# Side-chain swaps in an antibody against a sterol carrier protein

The target, a sterol carrier protein from Roseobacteraceae: MTKPTLEEMTAEMRKRVGEDSGFGHTVKFNFGDDGVIFIDAKNVPHVVSNEDNDAETIVNIKFGDFCKISDGSKDPTEAFMAGRMTIDGNVDAGWKLGSIIGPDRA

The starting antibody Fv: VH: EVQLLESGGRLVQPGGSLTLSCAASGFTFSSYTMSWLRQAPGKGLEWVSGIFPNGDTTYYAASVKGRFTISRDNSKNTLYLQMNSLTADDTAVYYCAKLERIGFFLYSFDYWGQGTLVTVSS VL: DIQMTQSPSTLSASVGDRVNITCRASQSILNALAWYQQKPGKAPKFLMYKVSNLYTGVPSRFSGSGSGTEFTLTISSLQPDDFATYYCQHLEGPQLTFGQGTKVEIK

This is the structural model for those sequences.
Amino acid sequence: MTKPTLEEMTAEMRKRVGEDSGFGHTVKFNFGDDGVIFIDAKNVPHVVSNEDNDAETIVNIKFGDFCKISDGSKDPTEAFMAGRMTIDGNVDAGWKLGSIIGPDRA
Amino acid sequence: EVQLLESGGRLVQPGGSLTLSCAASGFTFSSYTMSWLRQAPGKGLEWVSGIFPNGDTTYYAASVKGRFTISRDNSKNTLYLQMNSLTADDTAVYYCAKLERIGFFLYSFDYWGQGTLVTVSS
Amino acid sequence: DIQMTQSPSTLSASVGDRVNITCRASQSILNALAWYQQKPGKAPKFLMYKVSNLYTGVPSRFSGSGSGTEFTLTISSLQPDDFATYYCQHLEGPQLTFGQGTKVEIK
Repeated sequence: MTKPTLEEMTAEMRKRVGEDSGFGHTVKFNFGDDGVIFIDAKNVPHVVSNEDNDAETIVNIKFGDFCKISDGSKDPTEAFMAGRMTIDGNVDAGWKLGSIIGPDRA
Repeated sequence: EVQLLESGGRLVQPGGSLTLSCAASGFTFSSYTMSWLRQAPGKGLEWVSGIFPNGDTTYYAASVKGRFTISRDNSKNTLYLQMNSLTADDTAVYYCAKLERIGFFLYSFDYWGQGTLVTVSS
Repeated sequence: DIQMTQSPSTLSASVGDRVNITCRASQSILNALAWYQQKPGKAPKFLMYKVSNLYTGVPSRFSGSGSGTEFTLTISSLQPDDFATYYCQHLEGPQLTFGQGTKVEIK
């Protein structure tokens, strides 16, 4: 499969986030017309869904770019510096996403 | 096998300029963010500058911003650092390093060159 | 803006000793911490990432612990190859900062 659906990516994110990361915040990836991935990592067990809830941190990015970041072909820091990704709300928590999205490296 | 080989370090006078090069092999150079780091004699490690894979986005430590320019030529697998307005505080061994992404916004330097010495002295 | 402070700056130890090196972050970095080893005249080598994950080829006598603001690198039984300077690094980009280093010397 060359490009995952929102549902497939959401399932992958649920797997990466796990039940208790210690993150302590809520975050929403906002893909605009393509929907959202909402993560409640403030409560245990953590919840990952496609419901468009309010979140402490909102990461705005196109779904296609998010998928490429997830597969390693694009860099999220480069996307941010280039303006293709923005972080609203609790920006410091946004930078700590590496703690909840699991390892990209074995 | 990943190899990074820095060159161009030499003695320069204060106010002078110098270009460093780093030849890369053993990996797909154009796919990785690259950095320069430095270590003054008897001192710790300091990150200097980074450049993303396509070469369009660059970023710098405050101590060198406006004086140093990082660039890359992906067709030659080569990283560059142009250093201008050098002062004694720039005396250091300069390392070329490969950035590896190990998480969302998490980065490490998994391979380093041997370094090249820049001495800024009258 | 995250500052990394190591302690001690230097320690003297003998082969076979257990060695602990501490790294403190100025604010919580959760698990975003790596360790490097550097021998005199050589480039740094990547040792460990995300607190406790050993990089390929690193001996199992090296271990890491901690979270939040305080982290420890432990060498369970010091070997001759381990006399070096150790640096911690905050892993979150784009700003990448190092601790000032801890030198492990032969007693």

The site is largely helical. One stretch of the target carries D75, P76, T77, E78 and M81, and another runs from W95 to I101 before a loop through G102, P103 and D104. Hydrophobic side chains such as F66, I69, M85 and L97 also line the site.

Binder residues are marked heavy or light and numbered sequentially along each chain, and unmarked residues are the target's. Each variant is compared with the reference, the best design so far. All structures and outcomes here are computed, not measured.

## Heavy F52I and light N31I

Swapping heavy F52I and light N31I together is computed to be strongly unfavorable. In the reference, heavy F52 in CDR-H2 lies against D75, T77, E78 and M81, while light N31 touches S99. The variant has no reliable pose. Isoleucine may cover that surface less well than a flat ring, but either swap could be responsible.

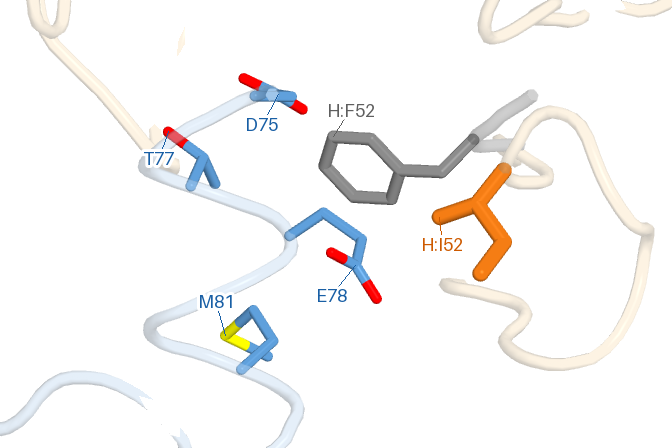
Heavy F52I near D75, T77, E78 and M81, with the old side chain gray, the new one orange and target residues blue. Here and below, any dashes link polar atoms that lie close in one sampled model; the text follows the consensus of the predictions, so the two can differ.

## Heavy I102L and Y107F

With heavy I102L and Y107F, both in CDR-H3, the antibody is much less likely to bind, by the model. Heavy I102 originally touches R105, and heavy Y107 hydrogen-bonds to D75 and T77. Phenylalanine lacks the hydroxyl for such bonds, a plausible cost, although the swaps are not separated and the variant cannot be placed confidently.

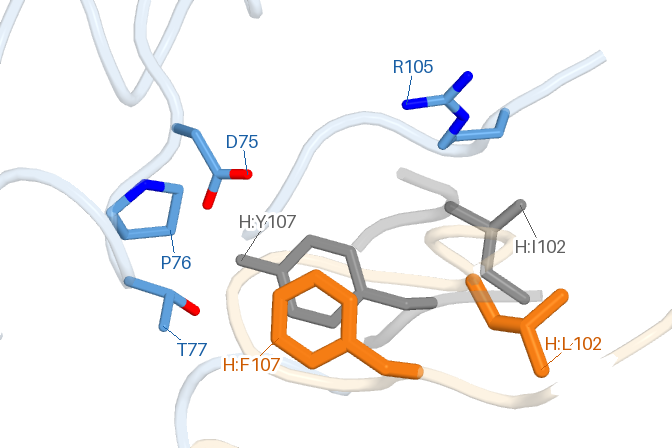
Heavy Y107F and I102L with D75, P76, T77 and R105.

## Heavy F52Y, heavy Y107W and light E92Y

The calculation heavily disfavors heavy F52Y, heavy Y107W and light E92Y combined. The first two enlarge rings beside D75 and T77, and the third removes a negative charge next to K96. Crowding or lost attraction could matter, but no trustworthy pose emerges to distinguish them.

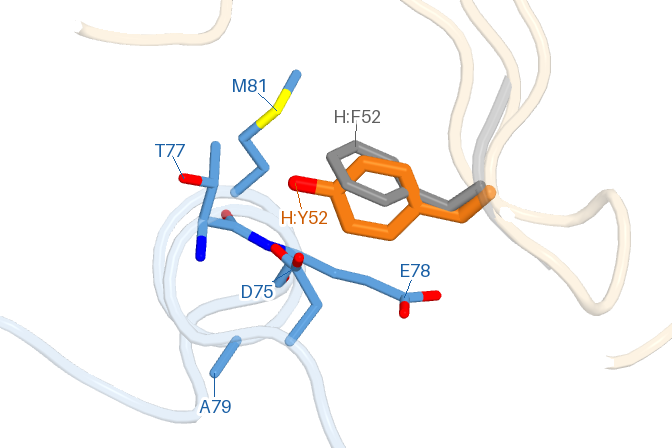
Heavy F52Y, overlaid on the reference pose, with D75, T77, E78 and M81.

## Heavy Y59F

Heavy Y59F is predicted to diminish binding. The tyrosine rests on M81, whereas phenylalanine makes no consistent target contact. Light E92 gains contact with W95, but light Y55 loses its hydrogen bond to R105. The hydroxyl may help position the ring.

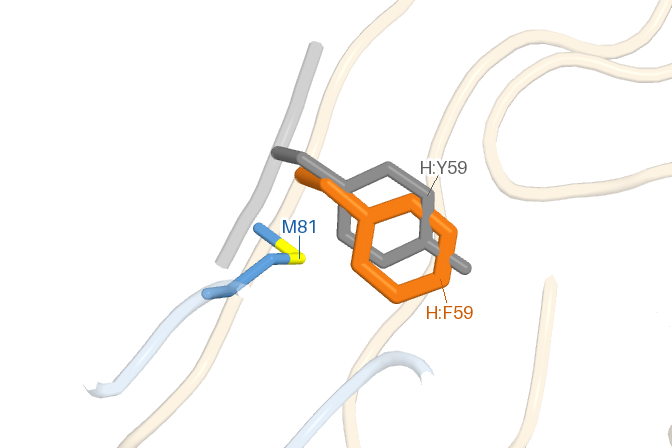
Heavy Y59F beside M81.

## Light P94L

Light P94L, in CDR-L3, is favored by the calculation and becomes the reference. Proline touches T77 and W95. Leucine keeps T77 and reaches M81, while light E92 picks up W95. A longer nonpolar side chain plausibly suits the methionine surface. The gain comes despite lost contacts with R105, including a salt bridge from heavy D110.

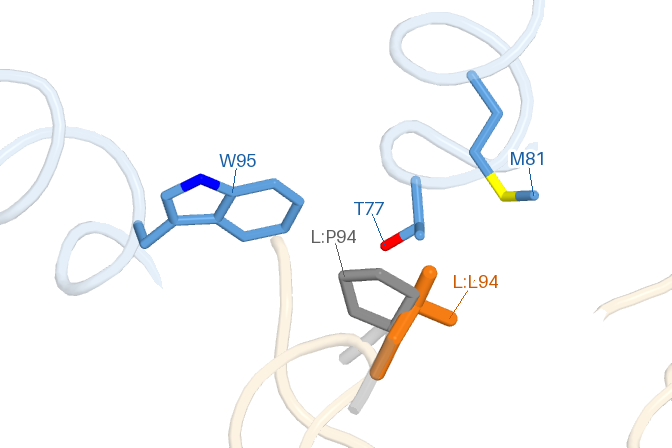
Light P94L with T77, M81 and W95.

## Heavy L106M and Y107M

Heavy L106M with Y107M is predicted to diminish binding sharply. Position 106 loses its hold on G98. Methionine at 107 still touches T77 but forms neither of the tyrosine's hydrogen bonds, and heavy R101 loses its bond to the I69 backbone. Two flexible side chains may support the loop less well.

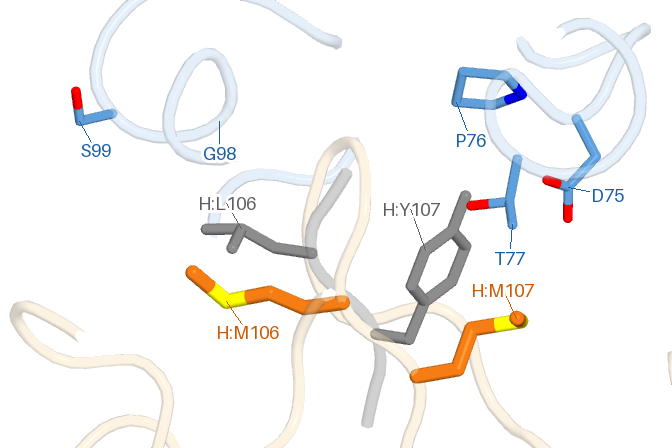
Heavy Y107M and L106M with D75, T77, G98 and S99.

## Heavy T57D, heavy L106R and light S28Y

Together, heavy T57D, heavy L106R and light S28Y are computed to be unfavorable. Heavy T57 contacts E78 and M81, but aspartate loses M81 and puts a negative charge beside E78, suggesting repulsion. The new arginine keeps the G98 contact, and the tyrosine only grazes G22 and K96. Light L30 also loses contact with F23 and K96, so the cost may be shared.

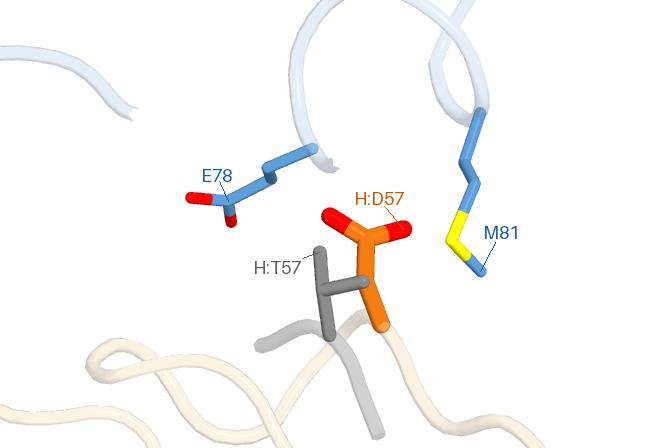
Heavy T57D beside E78 and M81.

## Heavy I102T, heavy F104W and light K50F

The trio of heavy I102T, heavy F104W and light K50F is predicted to boost binding, and all three carry forward. Heavy F104 sits among F66, I69, P76 and L97. Tryptophan keeps these, adds F29 and I101, and makes a backbone hydrogen bond with G98, suggesting a hydrophobic pocket with room for a larger ring.

Heavy 102 goes from brushing P103 to a backbone hydrogen bond with D104. Light F50 settles against S99, G102 and P103, where lysine made only glancing contacts. No swap can be credited individually.

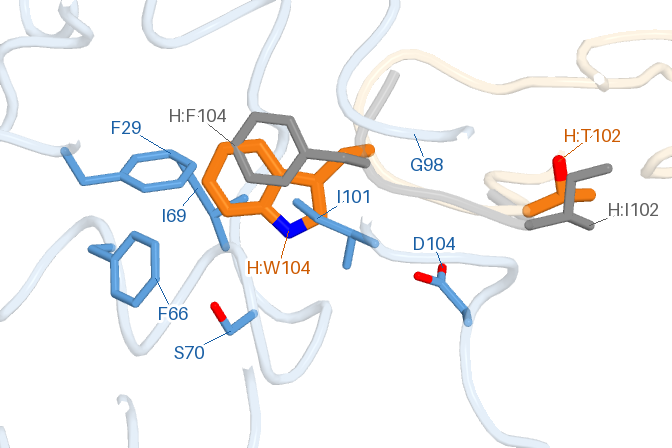
Heavy F104W and I102T with F29, F66, I69, G98, I101 and D104.

## Heavy G103S

On its own, heavy G103S is strongly disfavored by the calculation. The glycine's backbone hydrogen-bonds to D104, and with serine no dependable pose is found. In this setting, the loop may lack room for even a small side chain.

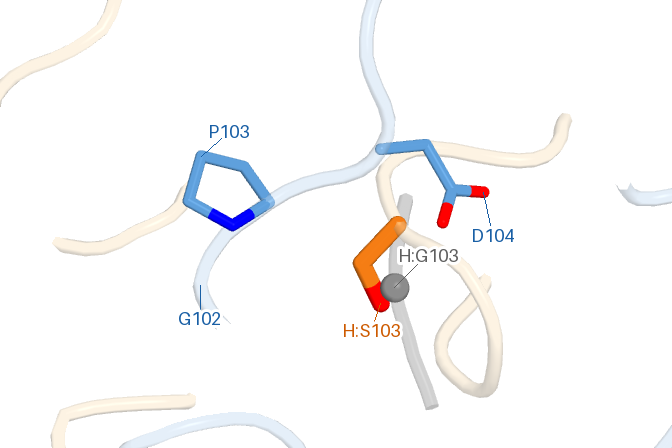
Heavy G103S, overlaid on the reference pose, with G102, P103 and D104.

## Heavy F52R and P53H

Heavy F52R plus P53H makes binding far less likely, by the model. The phenylalanine covers T77, E78 and M81, and the proline skims E78. Arginine might seem a good partner for E78, but the pose becomes uncertain. Losing the ring or the proline's backbone constraint could outweigh any attraction.

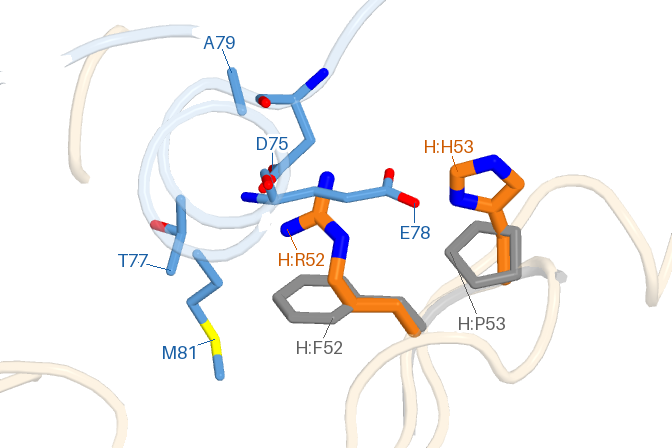
Heavy F52R and P53H, overlaid on the reference pose, with D75, T77, E78 and M81.

## Light N53A and L94P

Light N53A with L94P is computed to be very unfavorable. Alanine gives up a marginal contact with P103. The restored proline touches M81 but loses T77, and light E92 loses W95. This agrees with the earlier preference for leucine, though these modest changes do not fully explain so large a drop.

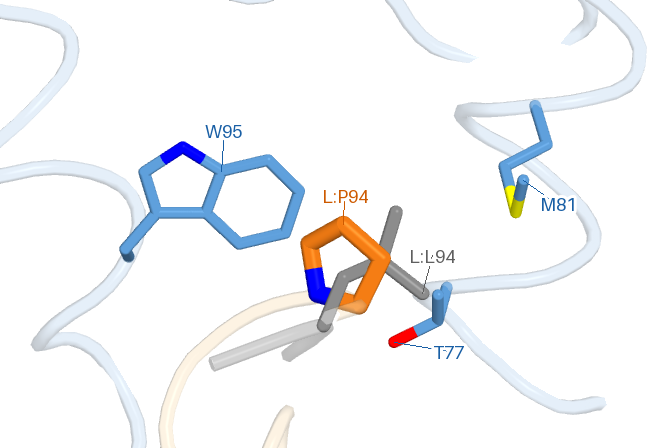
Light L94P with T77, M81 and W95.

## Heavy L106K and light Y49L

The model predicts a steep loss of binding for heavy L106K and light Y49L. Heavy L106 lies on G98, and the framework residue light Y49 just reaches P103. Neither surface offers a charged partner, so lysine may be poorly accommodated, but without a credible pose the cause stays open.

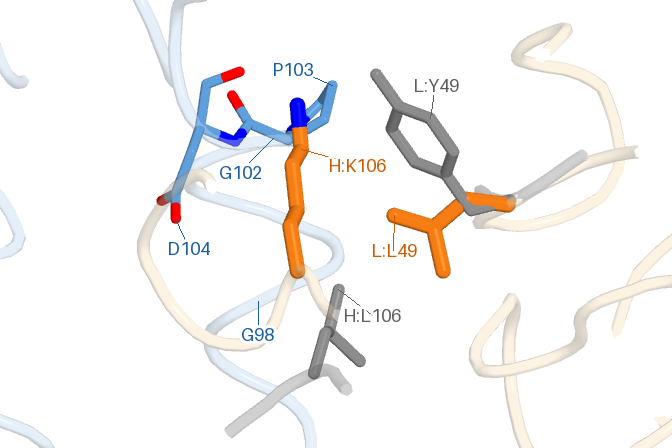
Heavy L106K and light Y49L, overlaid on the reference pose, with G98, G102, P103 and D104.

## Heavy G103S and light L91S

Paired with light L91S, heavy G103S is computed to be favorable, and both enter the reference. In place of glycine's bond to D104, heavy S103 hydrogen-bonds to the backbones of G98 and G102. Light E92 also forms a salt bridge with K96.

Light 91 makes no steady target contact as either residue, yet it is the only difference from the disfavored single swap. Shrinking it may give CDR-H3 room to adjust. Light L91S alone is untested.

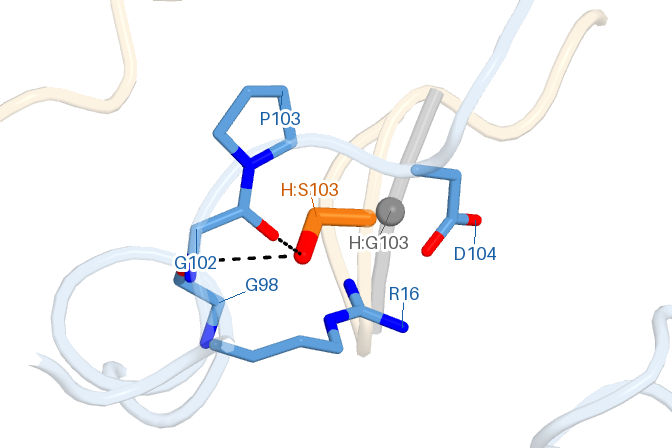
Heavy G103S with G98, G102, P103 and D104.

## Heavy T57V and light F50L

Heavy T57V and light F50L leave predicted binding essentially unchanged, so the reference stays. Valine touches M81 more lightly than threonine does, and leucine keeps G102 and P103 but loses S99. An aromatic ring therefore seems dispensable at light 50, unless the two effects offset each other.

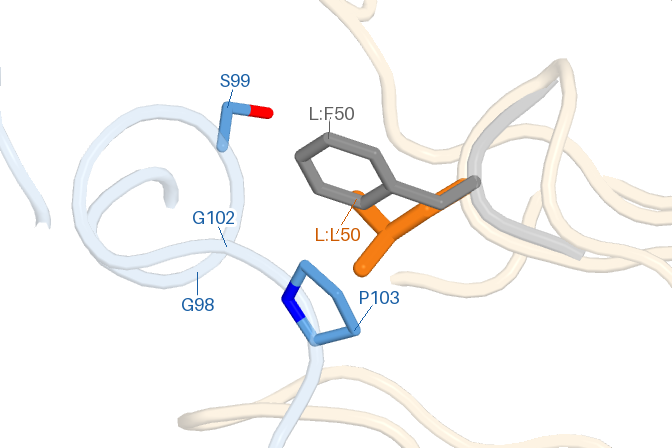
Light F50L with G98, S99, G102 and P103.

## Heavy F105I

With heavy F105I, the antibody is far less likely to bind, by the model. The phenylalanine nestles among P76, T77, M85, W95 and L97, while the variant yields no convincing pose. Shorter, branched isoleucine probably cannot fill that space, so hydrophobicity alone seems insufficient.

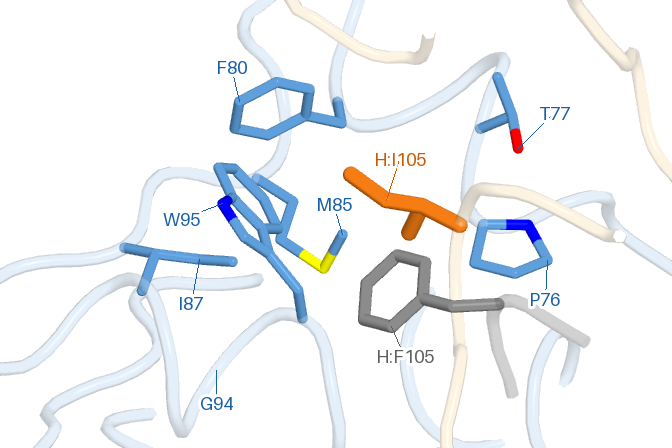
Heavy F105I with P76, T77, M85, I87 and W95.

## Heavy R101S and light L30Q

Heavy R101S and light L30Q are strongly disfavored by the calculation. The arginine hydrogen-bonds to the I69 and K74 backbones and forms a salt bridge with D104, a network serine is too short to span. Glutamine makes light 30 polar where leucine lies against K96 and S99. The pose is unresolved, and either swap may contribute.

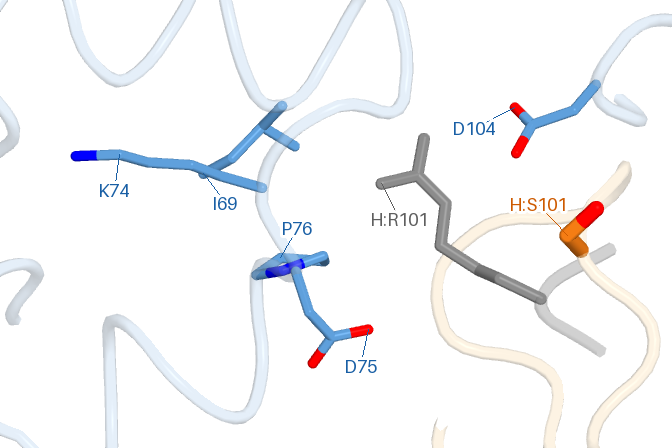
Heavy R101S, overlaid on the reference pose, with I69, K74, P76 and D104.

## The final design

The best design: VH: EVQLLESGGRLVQPGGSLTLSCAASGFTFSSYTMSWLRQAPGKGLEWVSGIFPNGDTTYYAASVKGRFTISRDNSKNTLYLQMNSLTADDTAVYYCAKLERTSWFLYSFDYWGQGTLVTVSS VL: DIQMTQSPSTLSASVGDRVNITCRASQSILNALAWYQQKPGKAPKFLMYFVSNLYTGVPSRFSGSGSGTEFTLTISSLQPDDFATYYCQHSEGLQLTFGQGTKVEIK

It carries heavy I102T, G103S and F104W with light K50F, L91S and P94L. It is predicted to bind far better than the start, with a confidently modelled interface.

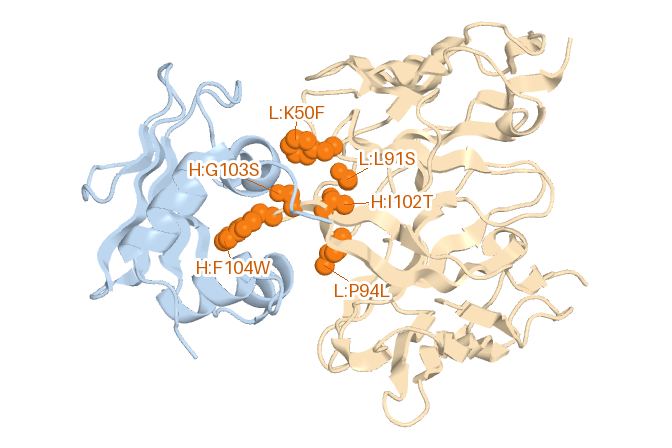
The final complex, with the target pale blue, the binder pale orange and changed side chains as orange spheres.

## What this target wants

The predictions favor an interface built on CDR-H3, with tryptophan at heavy 104 reaching toward F29 and phenylalanine at heavy 105 between P76 and W95. Around these rings they favor well-placed polar groups: heavy R101 toward D104 and nearby backbone, heavy Y107 toward D75 and T77, and heavy S103, provided light S91 accompanies it.

At the edges, the model prefers heavy F52, heavy Y59 and light L94 near the T77–M81 surface, heavy L106 on G98, and a nonpolar light 50 over P103. It argues against isoleucine at heavy 105, negative charge beside E78, and replacing heavy F52, R101 or Y107. Apart from the first, these warnings rest on combined swaps and are less certain.